The target is the head closure knob, with the sequence: MRYDTLISFVKFRRGDYNAETGNYEKASPEKTVTHASVMNAGQETMRLLYGEIRQGALIVQIQGHFEQPFDRIEIAGKPYAVDQRRRLRTKETFIVSEVQ

The starting binder is a nanobody, numbered sequentially along its chain like the target: QVQLVESGGGSVQAGGSLRLSCAASGNTGFIEAYGWFRQAPGKEREGVAALSVDTGSTYYADSVKGRFTVSLDNAKNTVYLQMNSLKPEDTALYYCAATIFLLSDNFLDPSNYGYWGQGTQVTVSA

Modelled complex:
């Protein structure tokens, strides 16, 4: 298996409160870039996982495990929600679907 | 995008042996488990044997324990089912199946498998 796709684990952050403006400061998301293998979820797999066909569903696999908290996976600039996750002995698999 | 092709079926007398093969192609690196299933006419499809790619663990239906052996040649992406001491009740259409994401620990449950071969017939005569 080739891990030839770069993905990012994205953690949303909230900036510090600015008492002078009454607003929170903008903070950049924390991103951790990892190599992964990525494939489209096939129609039968989507029916098993979601009970329906889901547009933009992908299967993502990394070597090892991602141990930090995160909110999204980003692939080729697009955000994905993690719908299911399996920890294997030496790798980790995610079922993801594209978000807006 | 996984394709499975079974081979090795045929007719044999009771007490005989057959070896089924299942060649996997496509995105085979994503496969988490392989299973062998069978369906006799008028019966529901049932799990026969399965193998976890992650752990190498094997699972067998009670009716075939000690007679059937599932194995994987990972280099060839080929799963085998060695069937010994065959009985007439083993007569069925045998399917190879694979999953890229297991929903439960029941490896013999056909509902966990999203990729299926077209089947190979095994006929065991008395």
């Amino acid at each position: 298996m080739r891990y030839d796709t770069l993905i990012s684990f994205v953690k949303f952050r909230r900036g510090d409160y600015n008492a002078e403006t009454g607003n929170y400061e903008k903070a950049s998301p924390e991103k951790t870039v990892t190599h992964a293998s990525v494939m489209n979820a096939g129609q039968e797999t989507m029916r098993l996982l979601y009970g329906e066909i889901r547009q933009g569903a992908l299967i993502v696999q990394i070597q090892g495990h991602f141990e930090q908290p995160f909110d999204r996976i980003e692939i080729a600039g697009k955000p994905y929600a993690v719908d299911q996750r399996r920890r294997l002995r030496t790798k980790e698999t995610f079922i993801v679907s594209e978000v807006q | 995008q996984v394709q499975l092709v079974e081979s090795g079926g045929g007719s044999v007398q009771a007490g005989g042996s057959l070896r089924l093969s299942c060649a996997a192609s496509g995105n085979t690196g994503f496969i988490e488990a392989y299973g062998w299933f069978r369906q006799a006419p008028g019966k529901e499809r049932e799990g026969v044997a399965a193998l976890s790619v992650d752990t190498g663990s094997t699972y067998y239906a009670d009716s075939v324990k000690g007679r059937f052996t599932v194995s994987l040649d990972n280099a060839k992406n080929t799963v085998y089912l060695q069937m010994n001491s065959l009985k007439p009740e083993d007569t069925a259409l045998y399917y190879c199946a694979a999953t890229i994401f297991l929903l439960s620990d029941n490896f013999l449950d056909p509902s966990n498998y999203g990729y299926w071969g077209q089947g190979t017939q095994v006929t065991v005569s008395a």

Every structure and binding effect described here is computed, and nothing has been measured.

## Candidate 1

What happens with the binder swaps D54→Q, I100→F and L103→Q? In CDR2, D54 rests on target L88 and R89 and hydrogen-bonds to R89. In CDR3, I100 lies against target M39, T45 and I59, and L103 against target L48 and L49.

The predicted effect is negative, so the starting design remains the template, the best so far. No reliable pose emerges. Crowding by phenylalanine or a polar glutamine against leucines could contribute, but the swaps cannot be separated.

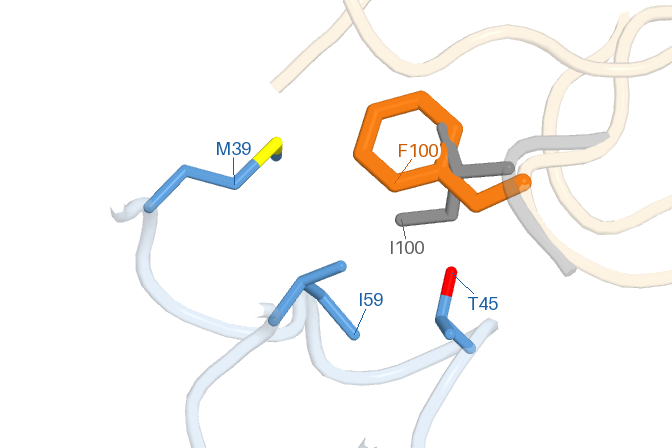
I100→F overlaid on the template's pose near target M39, T45 and I59, with the old side chain gray, the new one orange and target residues blue. These views use one predicted model apiece and draw its polar contacts as dashes; the text follows the consensus of the predictions, so the two can differ.

## Candidate 2

Does V53→E matter, when this CDR2 valine makes no lasting contact with the target?

It is predicted to boost binding, and E53 joins the template. The glutamate also stays clear of the target, so contacts do not explain the gain. A negative charge may suit a loop that faces target arginines.

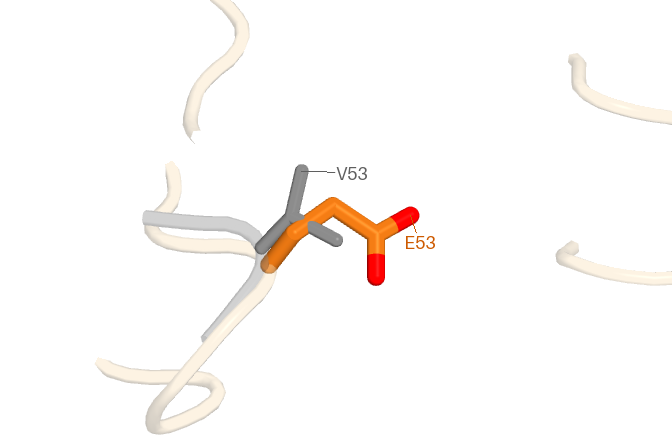
V53→E, with no target residue near enough to draw.

## Candidate 3

How do G29→N, E32→W and D54→W fare? In CDR1, G29 grazes target M1, Q61 and K91, while E32 lies against target R86 and L88 and forms a salt bridge with R86. D54 holds target L88 and R89.

The calculation strongly disfavors them, and the template stands. The binder's placement becomes uncertain. Replacing acids with bulky rings beside target arginines plausibly sacrifices both charge pairing and fit.

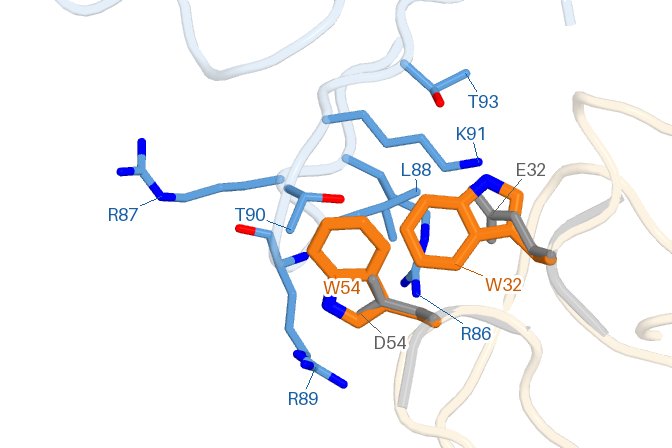
D54→W and E32→W overlaid on the template's pose near target R86, L88 and R89.

## Candidate 4

What if G29→N comes with S111→K and N112→Q instead? G29 only skims target M1, Q61 and K91, and both CDR3 residues brush target L48.

This candidate is predicted to bind better and becomes the template. N29 settles against target R2, hydrogen-bonds to target S37 and Q61, and makes backbone hydrogen bonds to target Q61 and K91. K111 and Q112 remain peripheral. An amide suits this polar patch and is the likeliest source of the gain, though it is not tested alone.

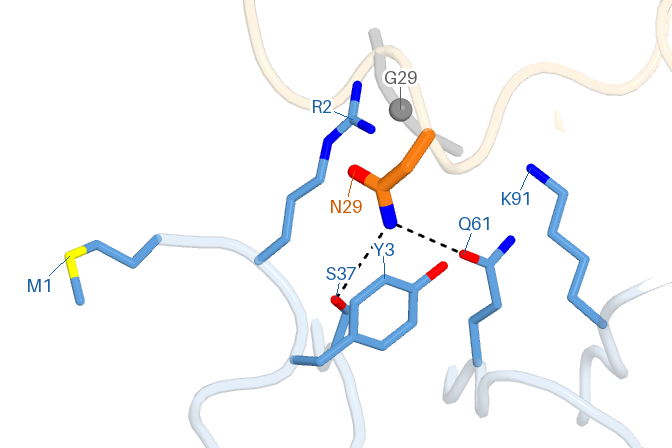
G29→N with target R2, S37, Q61 and K91.

## Candidate 5

What do the CDR3 swaps F101→Y, L102→Y and G114→Y bring? F101 nestles among target L49, Q84, R85, R86, T93 and I95. The backbone of L102 hydrogen-bonds to target R86, and G114 grazes target E44.

The result is a large predicted loss, and none is kept. Y101 hydrogen-bonds to target Q84 but leaves R85, Y102 keeps the backbone bond, and Y114 reaches target L48. Elsewhere, E32 loses its packing on target R86, and I100 on target T45. The added bulk may disturb the fit more than the new contacts repay.

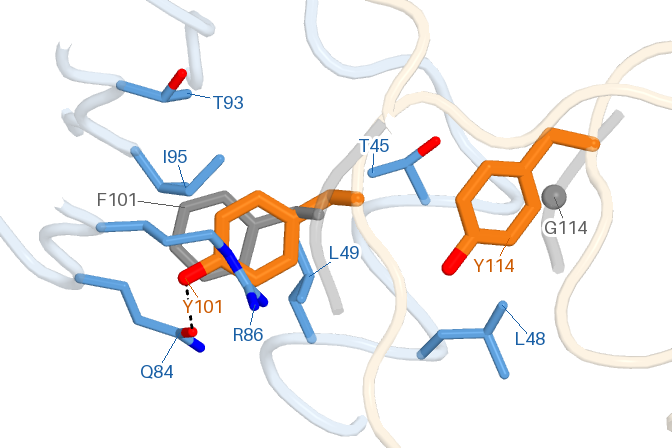
F101→Y and G114→Y with target L48, L49, Q84, R86 and I95.

## Candidate 6

Where do F101→L, L102→Q and L103→W lead? F101 fills the pocket around target Q84, R86 and I95, L102 bonds to target R86 through its backbone, and L103 covers target L48 and L49.

Predicted binding is much worse, leaving the template unchanged. The binder shifts to a different pose: W103 takes over much of the old F101 site, L101 moves to target I59, and Q102 hydrogen-bonds to target Q61, T93 and K91. Moving the ring along the loop seems to trade the original fit for a poorer one.

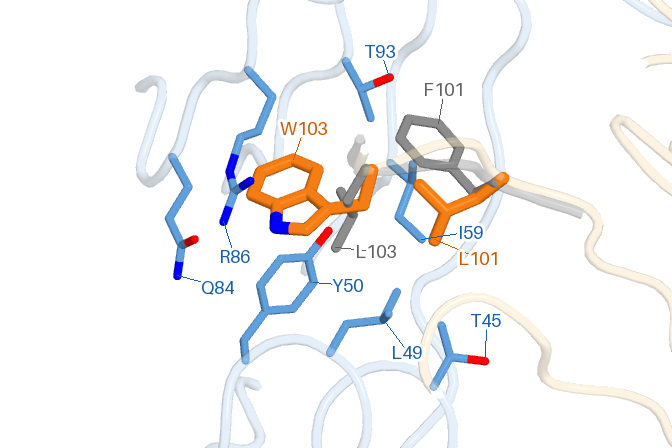
F101→L and L103→W with target I59, Q84, R86 and T93, the old binder overlaid on the new pose.

## Candidate 7

What is the effect of I100→T alone, given that the isoleucine sits against target M39, T45 and I59?

The swap is predicted to diminish binding and is set aside. T100 merely brushes target T45 and I59, while E32 loses packing on target R86 and F101 on target L49. A smaller, more polar side chain probably covers this largely nonpolar patch less well.

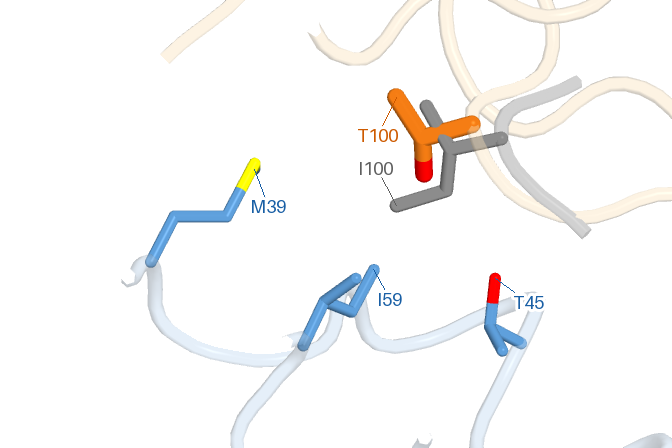
I100→T with target M39, T45 and I59.

## Candidate 8

And if I100→T is accompanied by T99→V and F107→Y? I100 touches target M39, T45 and I59, whereas the other two CDR3 residues have no persistent target contact.

The predicted effect is strongly positive, and all three enter the template. V99 and Y107 stay off the target and T100 just grazes target I59, while F101 gains target F94 and loses L49. Since I100→T alone is disfavored, the gain depends on one or both companions. They may reshape the loop, but the contacts explain little.

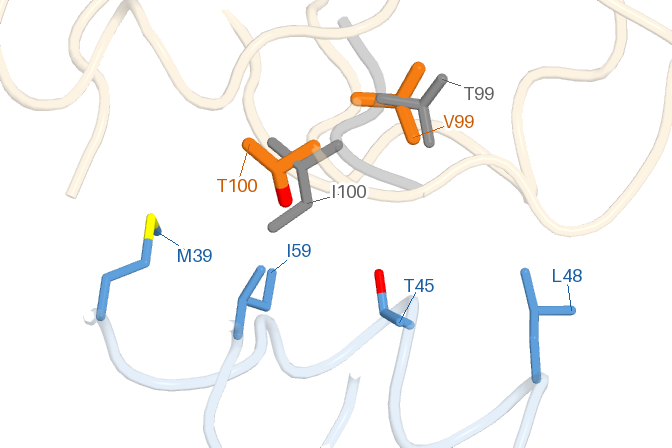
I100→T and T99→V with target M39, T45, L48 and I59.

## Candidate 9

How does the binder respond to F30→L, D54→S and G114→L? F30, in CDR1, spreads over target S37, V38, M39, I59 and Q61. D54 meets target L88 and bonds to the backbone of R89, and G114 skims target E44.

Binding is predicted to fall sharply, so the template stays. The model finds no dependable pose. Leucine may cover less of the target strands than a flat ring, though either other swap could also be responsible.

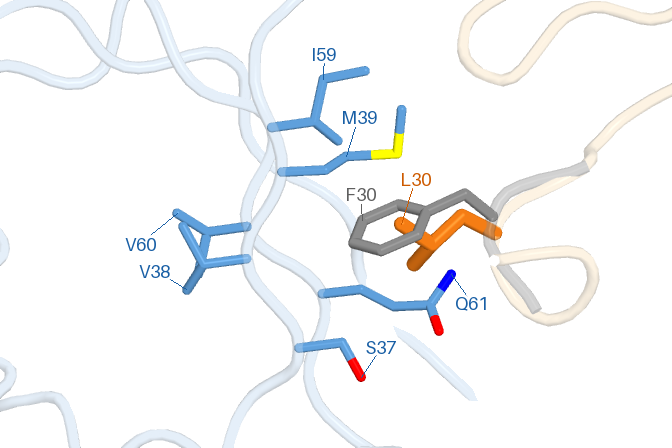
F30→L overlaid on the template's pose near target S37, M39, I59 and Q61.

## Candidate 10

Does N106→D make a difference at a CDR3 position with no regular target contact?

The prediction is essentially unchanged, and the template keeps N106. D106 does not engage the target either, consistent with a position that tolerates amide or acid.

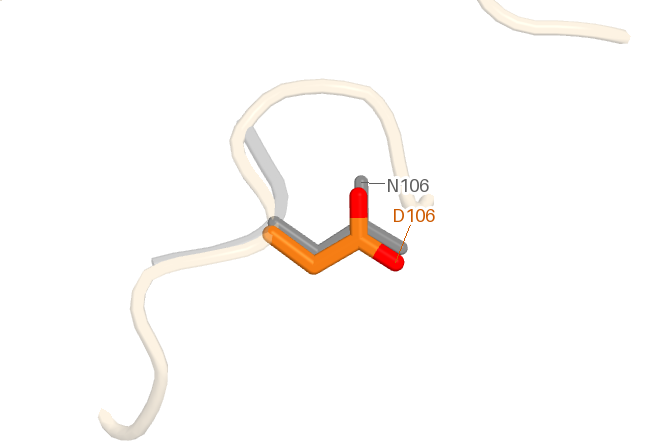
N106→D, with no target residue within drawing range.

## Candidate 11

What follows from F30→Y, L102→N and K111→H? F30 covers the target strands around M39 and I59, L102 makes its backbone bond to target R86, and K111 brushes target E44 and L48.

A large predicted loss follows, and the template is retained. No pose is trustworthy enough to read contacts from. A hydroxyl may fit poorly at position 30, but this combination cannot establish that.

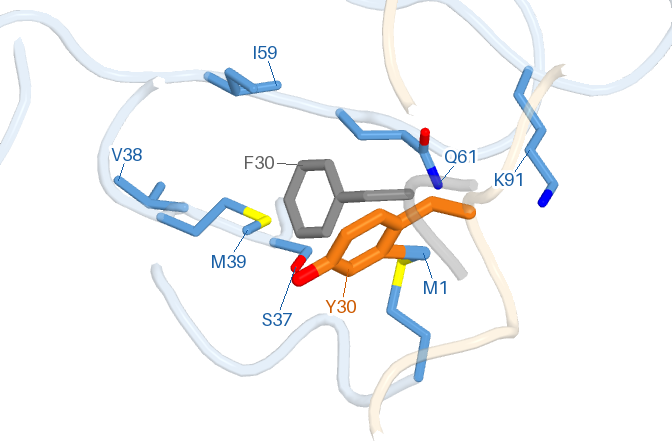
F30→Y with target S37, M39, I59 and Q61.

## Candidate 12

How do T28→S, D54→G and T55→R change things? T28, in CDR1, hydrogen-bonds to target R2. D54 holds target L88 and R89, and its neighbor T55 grazes R89.

They are heavily disfavored by the calculation and are dropped. S28 loses target R2, G54 keeps only a backbone-to-backbone bond with target R89, and R55 lands near the like-charged target R86. E53 gains a backbone bond to target R89 and D105 a salt bridge with target R86, but N27 leaves target M39 and N29 loses a hydrogen bond to target Q61. Charge repulsion and a loosened CDR1 are plausible costs.

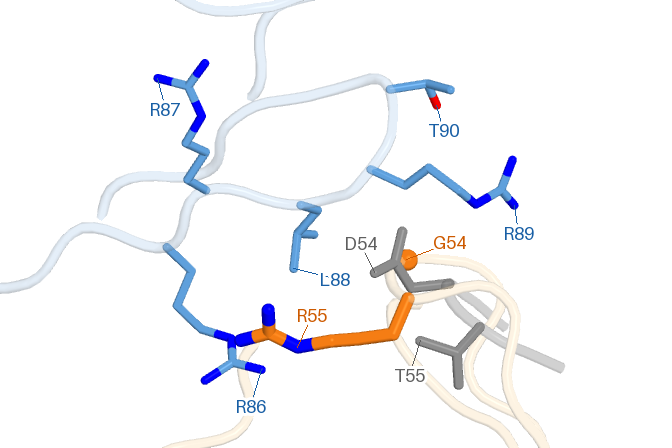
D54→G and T55→R with target R86, L88 and R89.

## Candidate 13

What about D54→Y, F101→E and L102→D? D54 sits on target L88 and R89, F101 lies among target Q84 to R86 and T93 to I95, and L102 bonds through its backbone to target R86.

The candidate is predicted to bind far worse, and the template holds. Its pose is unresolved. Despite the nearby target arginines, an acid is probably a poor substitute for a ring that packs against nonpolar surface.

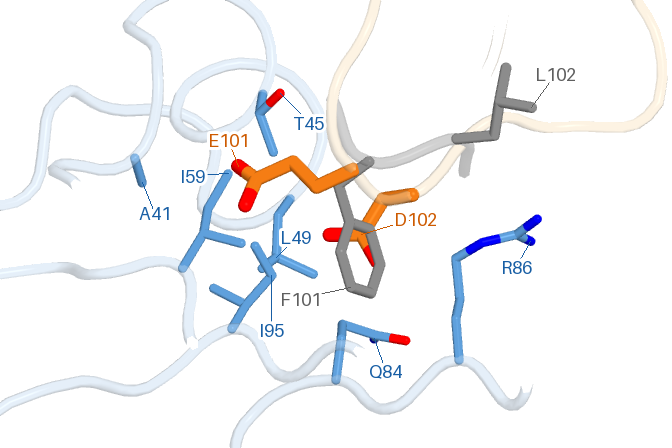
F101→E and L102→D overlaid on the template's pose near target I59, Q84, R86 and I95.

## Candidate 14

What comes of D54→E, L103→R and Q112→R? D54 contacts target L88 and R89, L103 rests on target L48 and L49, and Q112 skims L48.

The predicted effect is strongly negative, so nothing carries forward. E54 preserves the aspartate's contacts, and R112 remains marginal. R103 stays on target L49 but trades packing on L48 for a hydrogen bond to its backbone, while F101 loses target R85 and F94. Placing a charge on the leucine patch is the more likely culprit, though it is not isolated.

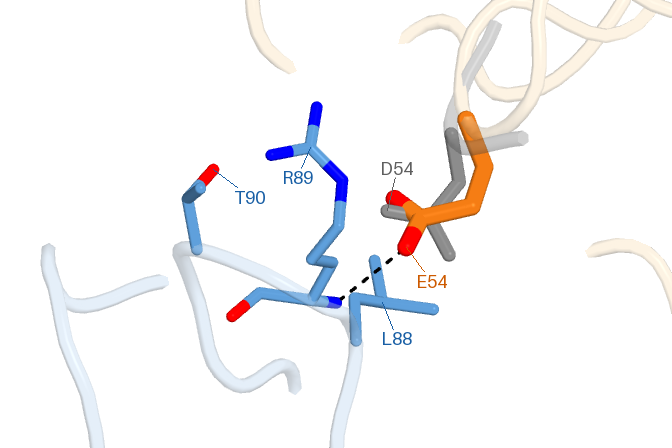
D54→E with target L88, R89 and T90.

## Candidate 15

How do S52→D, N106→D and Y115→P perform together? S52 in CDR2 and N106 make no stable target contact, and Y115 in CDR3 only brushes target M39 and G42.

The calculation favors this candidate, which becomes the template. None of the new residues holds the target, but N29 gains a hydrogen bond to target R2, T100 packs against target M39, and F101 reaches target I59. L102 loses its backbone bond to target R86. N106→D alone is neutral, which points toward the other swaps: proline may stiffen CDR3, and D52 may complement the target's positive charge.

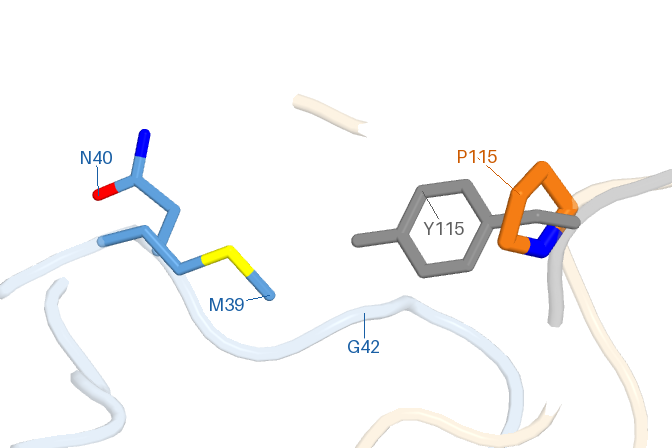
Y115→P with target M39, N40 and G42.

## Candidate 16

What results from T28→E, D54→W and G114→H? T28 hydrogen-bonds to target R2, D54 lies on target L88 and bonds to R89, and G114 grazes target E44.

The set is predicted to diminish binding greatly and is not adopted. The pose cannot be assigned with confidence. As in candidate 3, tryptophan may be too bulky for the target loop at R89, although other swaps again accompany it.

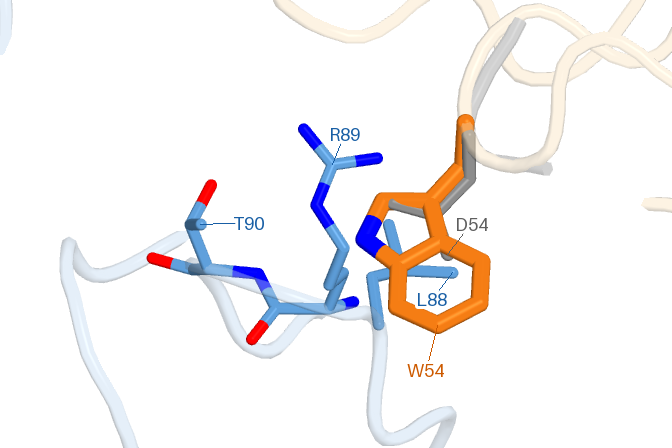
D54→W overlaid on the template's pose near target L88, R89 and T90.

## Candidate 17

What do L102→Y, Y113→K and G114→N do? L102 now leans on target R86, and Y113 and G114 in CDR3 lightly touch target E44.

They give a steep predicted loss, and the template is kept. With no credible pose, contacts offer no explanation. Candidate 5 also changes positions 102 and 114, so either could be sensitive to larger side chains.

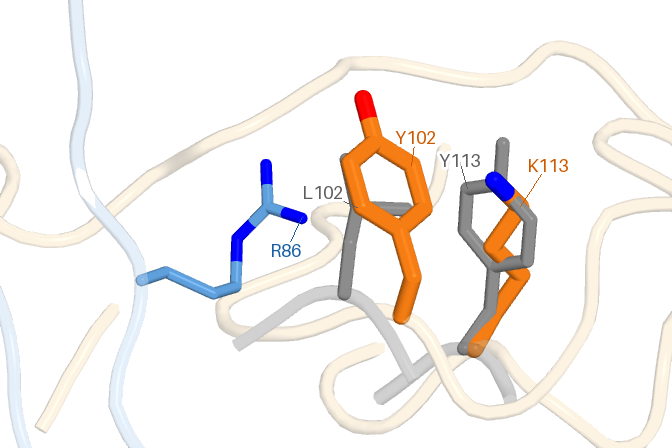
L102→Y and Y113→K overlaid on the template's pose near target R86.

## What the predictions favor

The best design is candidate 15, which has a confidently modelled interface and is predicted to bind far better than the start. It carries G29→N, S52→D, V53→E, T99→V, I100→T, N106→D, F107→Y, S111→K, N112→Q and Y115→P.

Its sequence is: QVQLVESGGGSVQAGGSLRLSCAASGNTNFIEAYGWFRQAPGKEREGVAALDEDTGSTYYADSVKGRFTVSLDNAKNTVYLQMNSLKPEDTALYYCAAVTFLLSDDYLDPKQYGPWGQGTQVTVSA

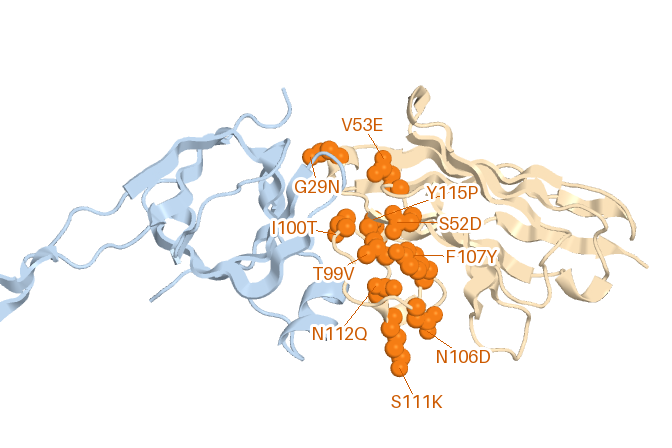
The final complex, with the target pale blue, the binder pale orange and side chains that differ from the start as orange spheres.

The predictions favor nonpolar side chains at the center of the interface: binder F30 across target S37 to M39 and I59, F101 among target Q84 to R86 and T93 to I95, L102 on target R86, and L103 on target L48 and L49. Around these they favor compact polar groups, with binder T28 bonding to target R2 and N29 to target R2, S37 and Q61. The target's arginines suit acids, with binder E32 at R86 and D54 at R89, and gains also accompany acids at binder positions 52 and 53.

Away from the contacts, the calculation favors V99 and Y107 as a pair alongside T100, but disfavors threonine at 100 without them. The changes to avoid are replacing binder F30, F101 or D54, enlarging G114, making L103 polar, and bringing positive charge near target R86. These cautions come from combined swaps, so each is an inference about the individual position.